The target is a MoaD/ThiS family protein from Micromonosporaceae.

Target sequence: MTVTDPTPRATAAPLTVRYFAGARAAAGRSEEVLPAGRSLDDLTTELVGRHGDRLAAVLRVASFLVDGVTCHDRQAPLPAGVTVDVLPPFAGG

Starting minibinder sequence: SEIKELIEKLKKYVKKQIAKGYSDYKDIVMDWFEENPEFAGVLMSIMEKGLWNKLIKILEENQ

Backbone model:
Amino acid sequence: MTVTDPTPRATAAPLTVRYFAGARAAAGRSEEVLPAGRSLDDLTTELVGRHGDRLAAVLRVASFLVDGVTCHDRQAPLPAGVTVDVLPPFAGG
Amino acid sequence: SEIKELIEKLKKYVKKQIAKGYSDYKDIVMDWFEENPEFAGVLMSIMEKGLWNKLIKILEENQ
């Protein structure tokens, strides 16, 4: 059985990441897409790589909503096509 | 109650922003909380209780 290796990202709906408030300022944009199959940990690592230390600081304390529901599971792969809302704390810590 | 009063404040703000041409309810609500940080604890509670989408739906249906 030969393994078909199409461009996997092209066959699965990408994740949409939306930034709000201070997270939007730190990322320098309101949204972007990532390939499917990411966990929140993977997503965080990739976004820090794209945008640098200001966003990294925000992501350490942010809340993540997956299709509007708070998600605490950082390691499970996110479903294809979901939206991840990145919400910084407003009161600080 | 405090939550009912908060929802009424959000309804008024959302109507104002929709009239200005904004259309993203989540963005509108988050901007309000940024300007009103004394309510951040209430926001955190809403999000942890899984009520964020319900809050947005209430505001959408008010239009």

All structures and outcomes here are computed rather than measured, so each statement about binding is a prediction drawn from a modeled interface.

## Design 1

Glu34Leu + Glu48Asn ranks lower than the starting binder, which remains the working design. Originally, binder Glu34 rests against target Ala21, while binder Glu48 lies against target Thr70 and hydrogen-bonds to His72. Both changes remove a negative charge, and the shorter asparagine might not reach the histidine. The variant cannot be placed reliably on the target, so this is only an inference.

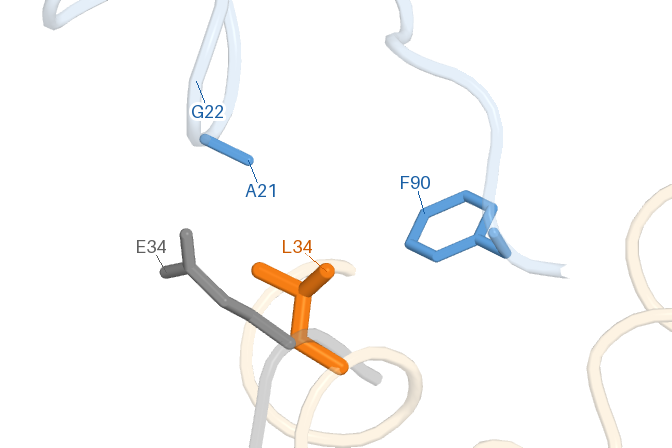
Glu34Leu near target Ala21, Gly22 and Phe90, with the old side chain gray, the new one orange and target residues blue. Only one of the repeated predictions is pictured each time, with dashes for its possible hydrogen bonds; the text follows the consensus of the predictions, so the two can differ.

## Design 2

Met30Arg + Phe33Tyr also ranks lower. In the binder's second helix, Met30 sits on a hydrophobic patch formed by target Phe20, Leu87 and Phe90, and binder Phe33 grazes Phe90. No dependable pose emerges, but covering this patch with a charged arginine would probably be costly. The tyrosine's effect cannot be separated out.

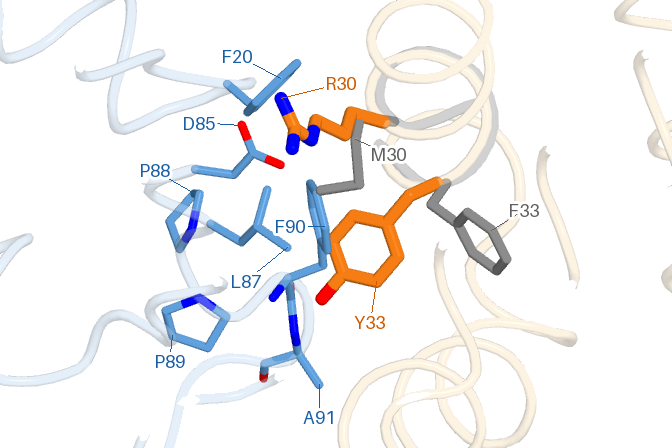
Met30Arg + Phe33Tyr laid onto the earlier design's pose, near target Phe20, Leu87 and Phe90.

## Design 3

With Glu34Thr + Asn53Thr, the binder ranks lower. The changes replace its contact with target Ala21 and the fourth-helix asparagine that hydrogen-bonds to the backbone of target Asp67. Short, branched threonines may reach neither partner, although the new contacts are uncertain.

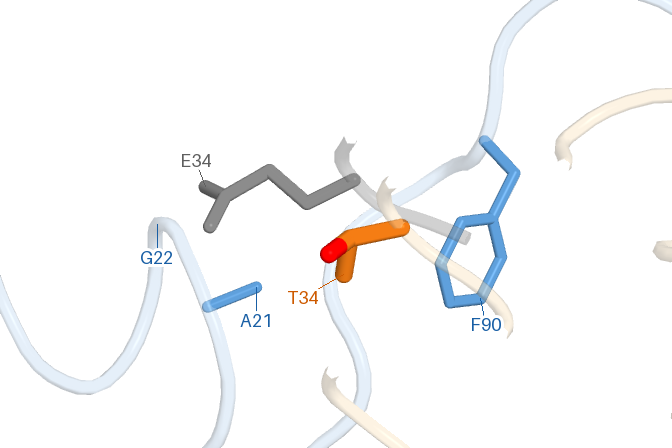
Glu34Thr beside target Ala21, Gly22 and Phe90.

## Design 4

Phe33Met + Ala40Tyr + Trp52Asn ranks below the working design. Binder Ala40, in the third helix, fits against target Phe90 near Phe33's light contact, and binder Trp52 covers target Leu65 and Gly68. Tyrosine could crowd the first site, while asparagine gives up a broad nonpolar face at the second. Without a trustworthy pose, neither explanation can be confirmed.

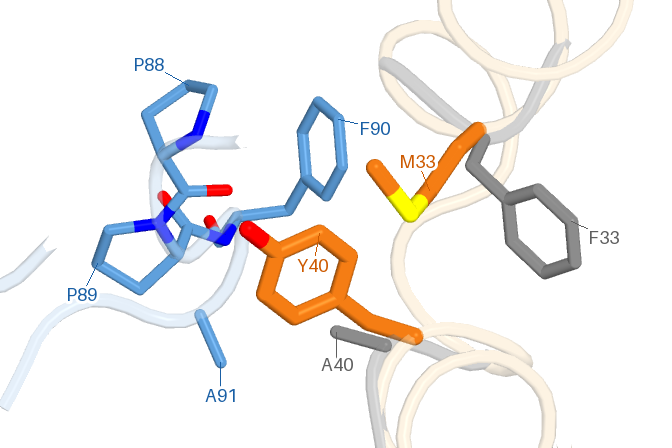
Phe33Met + Ala40Tyr superimposed on the earlier design's pose, by target Pro89, Phe90 and Ala91.

## Design 5

Met30Phe + Asp31Thr + Phe33Ala ranks about the same and is not carried forward. Binder Phe30 meets target Phe20, Leu87 and Phe90 just as methionine does, suggesting that the patch accepts different hydrophobic shapes. Binder Ala33 settles against Phe90, while Thr31 gives up aspartate's salt bridge to target Arg24 and finds no lasting partner. These effects may be small or may cancel.

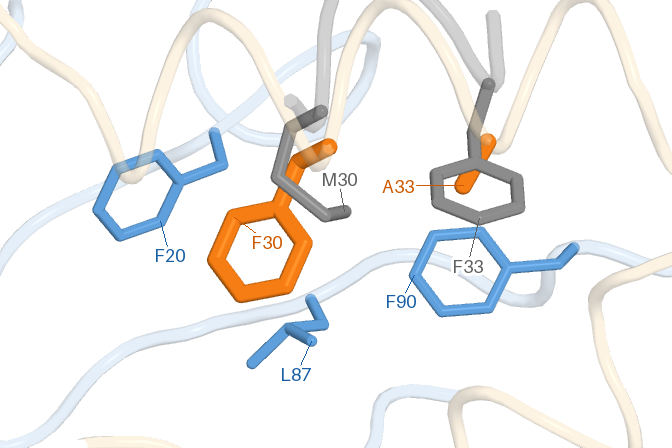
Met30Phe + Phe33Ala with target Phe20, Leu87 and Phe90.

## Design 6

A lower rank follows Lys26Ser + Glu34Leu. Binder Lys26, in the second helix, does two jobs: it lies against target Phe20 and forms a salt bridge with target Asp85. Serine has neither the length nor the charge to copy this. The variant's placement is unresolved, however, and the change beside target Ala21 may also contribute.

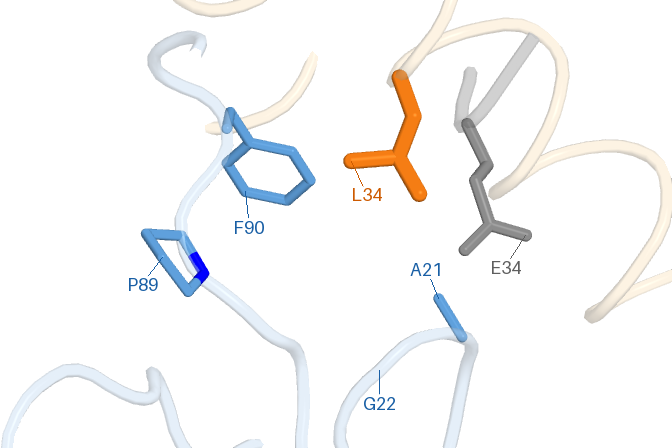
Glu34Leu near target Ala21, Gly22, Pro89 and Phe90.

## Design 7

Asp31Phe + Ala40Pro ranks lower as well. Phenylalanine cannot keep the salt bridge to target Arg24, and proline, which lacks a backbone amide hydrogen, may distort the third helix where it meets target Phe90. Design 5 loses the same bridge without dropping, so that loss alone seems insufficient. No reliable model of the complex settles the matter.

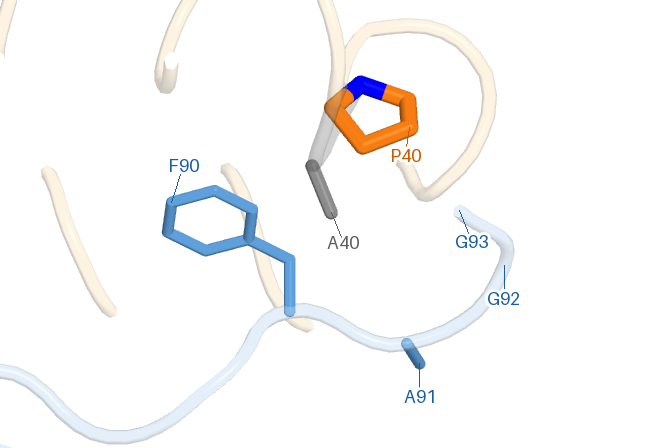
Ala40Pro alongside target Phe90, Ala91, Gly92 and Gly93.

## Design 8

The pair Met47Phe + Glu48Leu ranks lower. Binder Met47, in the third helix, nestles against target Leu65 and Leu87 and makes a backbone hydrogen bond to Thr70. A rigid ring may fit poorly there, and leucine at position 48 cannot reproduce the hydrogen bond to target His72. How the variant would sit is unclear.

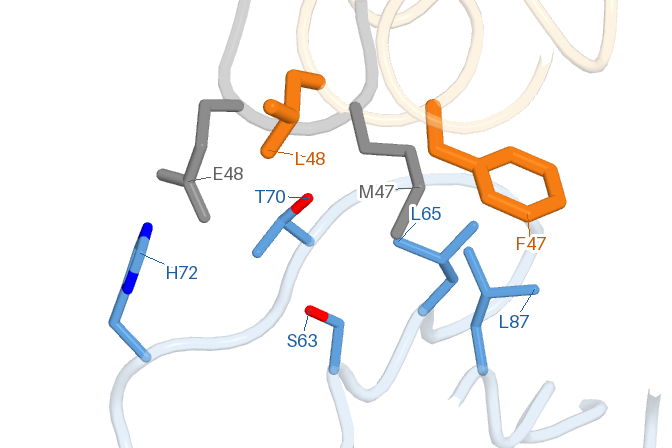
Met47Phe + Glu48Leu among target Leu65, Thr70, His72 and Leu87.

## Design 9

Lys26Leu + Glu34Asp lowers the rank. Leucine could still offer a nonpolar surface to target Phe20 but cannot pair with Asp85, and aspartate shortens the reach toward target Ala21. As in Design 6, the result fits a useful role for lysine, but the second change and an uncertain pose leave that unproven.

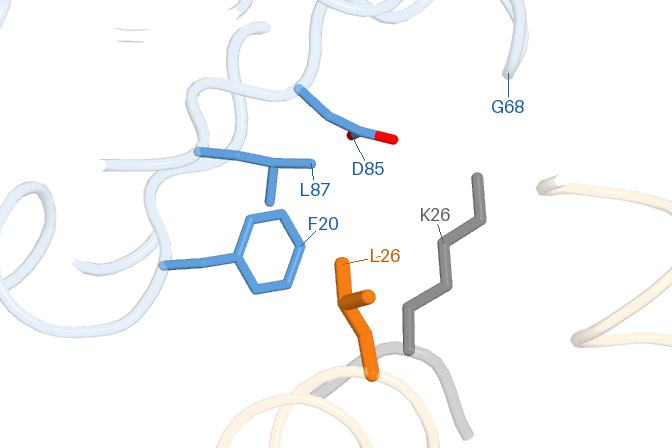
Lys26Leu near target Phe20, Asp85 and Leu87.

## Design 10

Together, Asp24Ala + Lys26Arg + Asp27Ile rank lower. The original binder residues, running from a loop into the second helix, form salt bridges with target Arg18, Asp85 and Arg24, respectively. Arginine preserves the positive charge, but both acids disappear. Weaker charge complementarity is a plausible cause, though the variant has no clear pose to inspect.

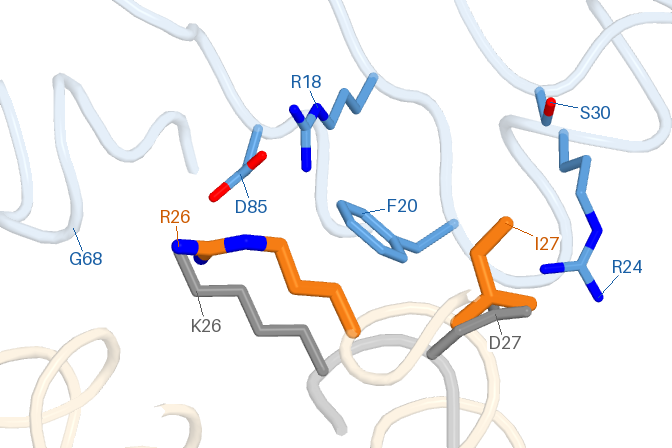
Lys26Arg + Asp27Ile with target Arg18, Phe20, Arg24 and Asp85.

## Design 11

Asp27Glu + Ala40Gly ranks higher and becomes the working design. Where binder Asp27 pairs with target Arg24, the longer Glu27 pairs with target Arg18 and leans on Phe20. Binder Gly40 only brushes target Phe90 and Ala91, replacing alanine's firmer contact with Phe90. Glutamate's extra methylene may help by adding reach and nonpolar surface, but neither change is tested alone.

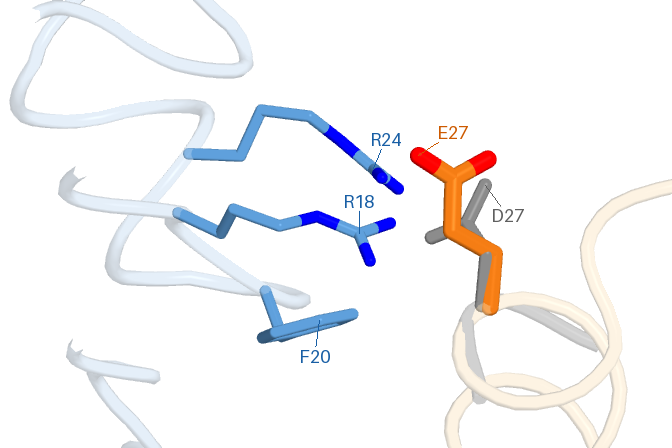
Asp27Glu beside target Arg18, Phe20 and Arg24.

## Design 12

Phe33Ile + Pro37Leu + Gly40Ile ranks lower than the new working design. Binder Phe33 and Gly40 skim target Phe90, while Pro37 has no consistent target contact. The variant's contacts cannot be assigned. Isoleucine at position 40 may crowd the target, as suspected for tyrosine, and replacing proline may alter the start of the third helix.

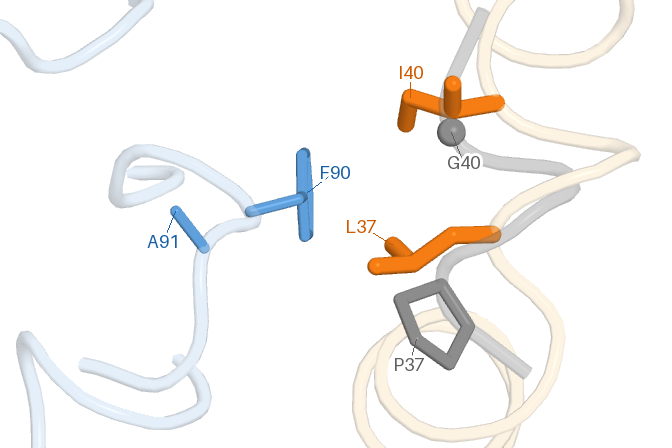
Pro37Leu + Gly40Ile shown with target Phe90 and Ala91.

## Design 13

Glu38Gln + Met47Leu ranks far higher, and both changes are kept. Binder Leu47 retains methionine's contacts with target Leu65 and Leu87 and the backbone hydrogen bond to Thr70. Binder residue 38 has no stable target partner before or after. The contacts therefore do not explain the large gain. Leucine may fit more snugly with less flexibility to lose, or removing the charge at position 38 may help.

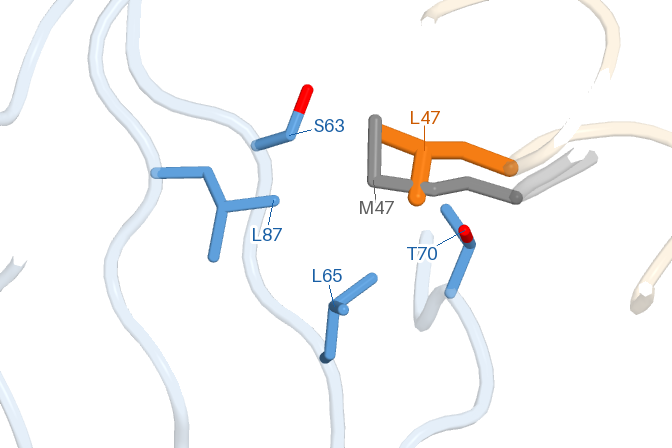
Met47Leu among target Ser63, Leu65, Thr70 and Leu87.

## Design 14

Lys11Ile + Met30Val leaves the rank essentially unchanged, so the working design stands. Binder position 11, in the first helix, makes no regular contact with the target. The smaller Val30 still reaches target Phe20, Leu87 and Phe90, again suggesting a tolerant hydrophobic patch. A contact that binder Glu34 makes with Phe90 in the working design is lost.

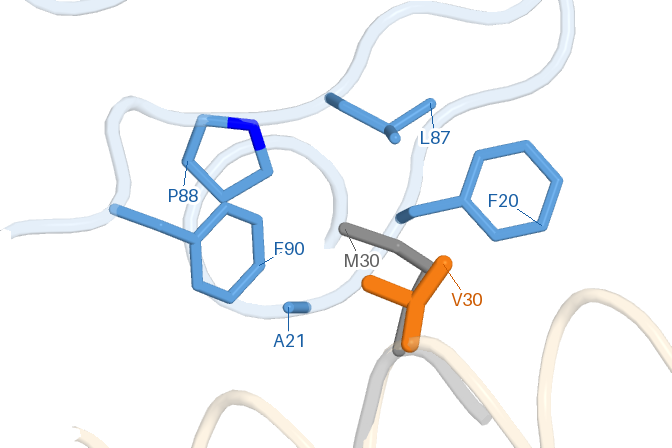
Met30Val facing target Phe20, Leu87 and Phe90.

## Design 15

With Tyr13Phe + Met30Val + Val42Leu, the binder ranks higher, and all three changes enter the working design. Val30 keeps the same hydrophobic partners, and binder Glu34 again loses target Phe90. Binder positions 13 and 42, in the first and third helices, do not steadily engage the target in either form. The contacts offer no clear reason for the gain, but comparison with Design 14 hints that these two changes improve the binder's own packing.

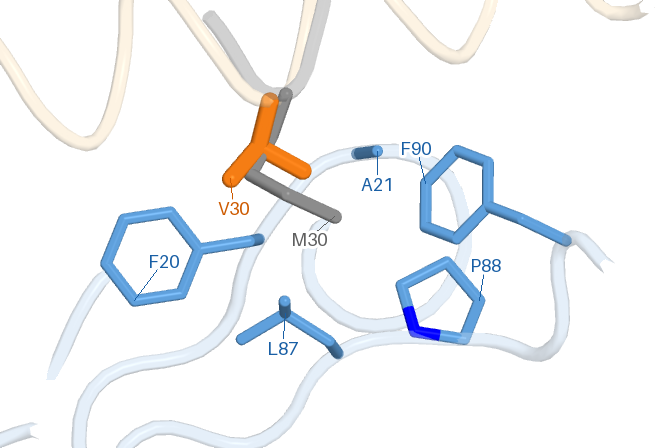
Met30Val with target Phe20, Ala21, Leu87 and Phe90.

## Design 16

Glu27Asp + Phe33Pro + Leu47Met ranks far lower. In the working design, binder Glu27 rests on target Phe20, now without the Arg18 bridge. Binder Phe33 lies against target Phe90, and Leu47 against target Leu65 and Leu87. Two changes reverse substitutions from earlier gains, while proline removes an aromatic ring and may break the second helix. Any of these could matter, and no credible pose distinguishes them.

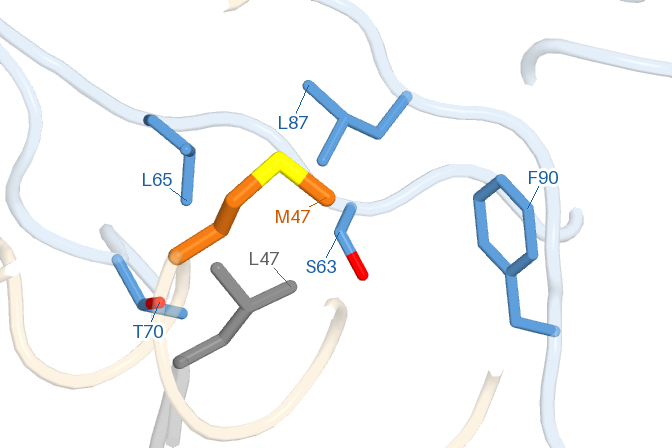
Leu47Met overlaid on the earlier design's pose, near target Leu65, Thr70 and Leu87.

## Design 17

Glu34Lys + Asn53Tyr also ranks far lower. Binder Lys34 still touches target Ala21 but loses glutamate's hydrogen bond to the Gly22 backbone. Binder Tyr53 lies against target Asp67 and Gly68 without asparagine's hydrogen bond to the Asp67 backbone. The salt bridge from binder Asp31 to target Arg24 disappears too. Surface contact seems a poor substitute for these polar interactions, and a new positive charge near Arg24 may add to the cost.

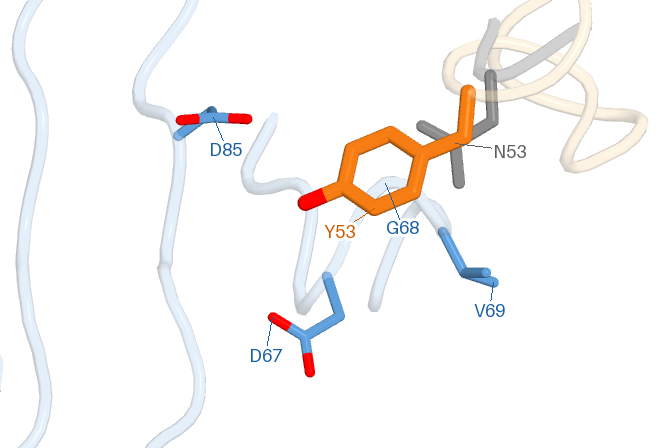
Asn53Tyr beside target Asp67, Gly68 and Val69.

## The final design

The best overall is Design 15, which ranks far higher than the start in predicted binding and has a confidently modeled interface. It carries Tyr13Phe + Asp27Glu + Met30Val + Glu38Gln + Ala40Gly + Val42Leu + Met47Leu.

Final sequence: SEIKELIEKLKKFVKKQIAKGYSDYKEIVVDWFEENPQFGGLLMSILEKGLWNKLIKILEENQ

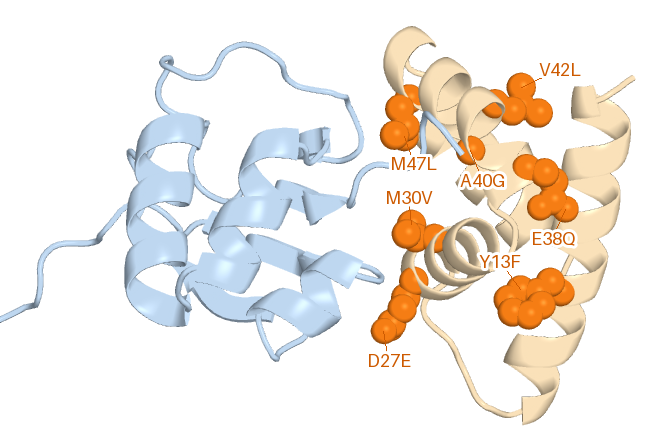
The final complex, with the target pale blue, the binder pale orange and side chains that differ from the start as orange spheres.

## What the target wants

The predictions favor a hydrophobic center. Binder position 30 covers target Phe20, Leu87 and Phe90, and accepts valine, methionine or phenylalanine. Leucine is the favored candidate at position 47, against target Leu65 and Leu87. Binder Trp52 covers target Leu65 and Gly68, while binder Phe33, Leu43 and Met44 gather around target Phe90, with a small residue at position 40.

Around this center, they favor matched polar groups. Binder Asp24, Lys26 and Asp31 pair with target Arg18, Asp85 and Arg24, respectively, although the last bridge appears dispensable in one combination. The long side chains of binder Lys26 and Glu27 also lie against target Phe20. Binder Glu34 and Asn53 hydrogen-bond to the target backbone at Gly22 and Asp67, and binder Glu48 to target His72.

The predictions disfavor designs with a charge at position 30, bulk at 40, an aromatic ring at 47, a small polar residue at 52, new prolines in the contacting helices, or altered polar groups at 26, 34, 48 and 53. Because every design combines changes, these are patterns across combinations rather than proven effects of single residues.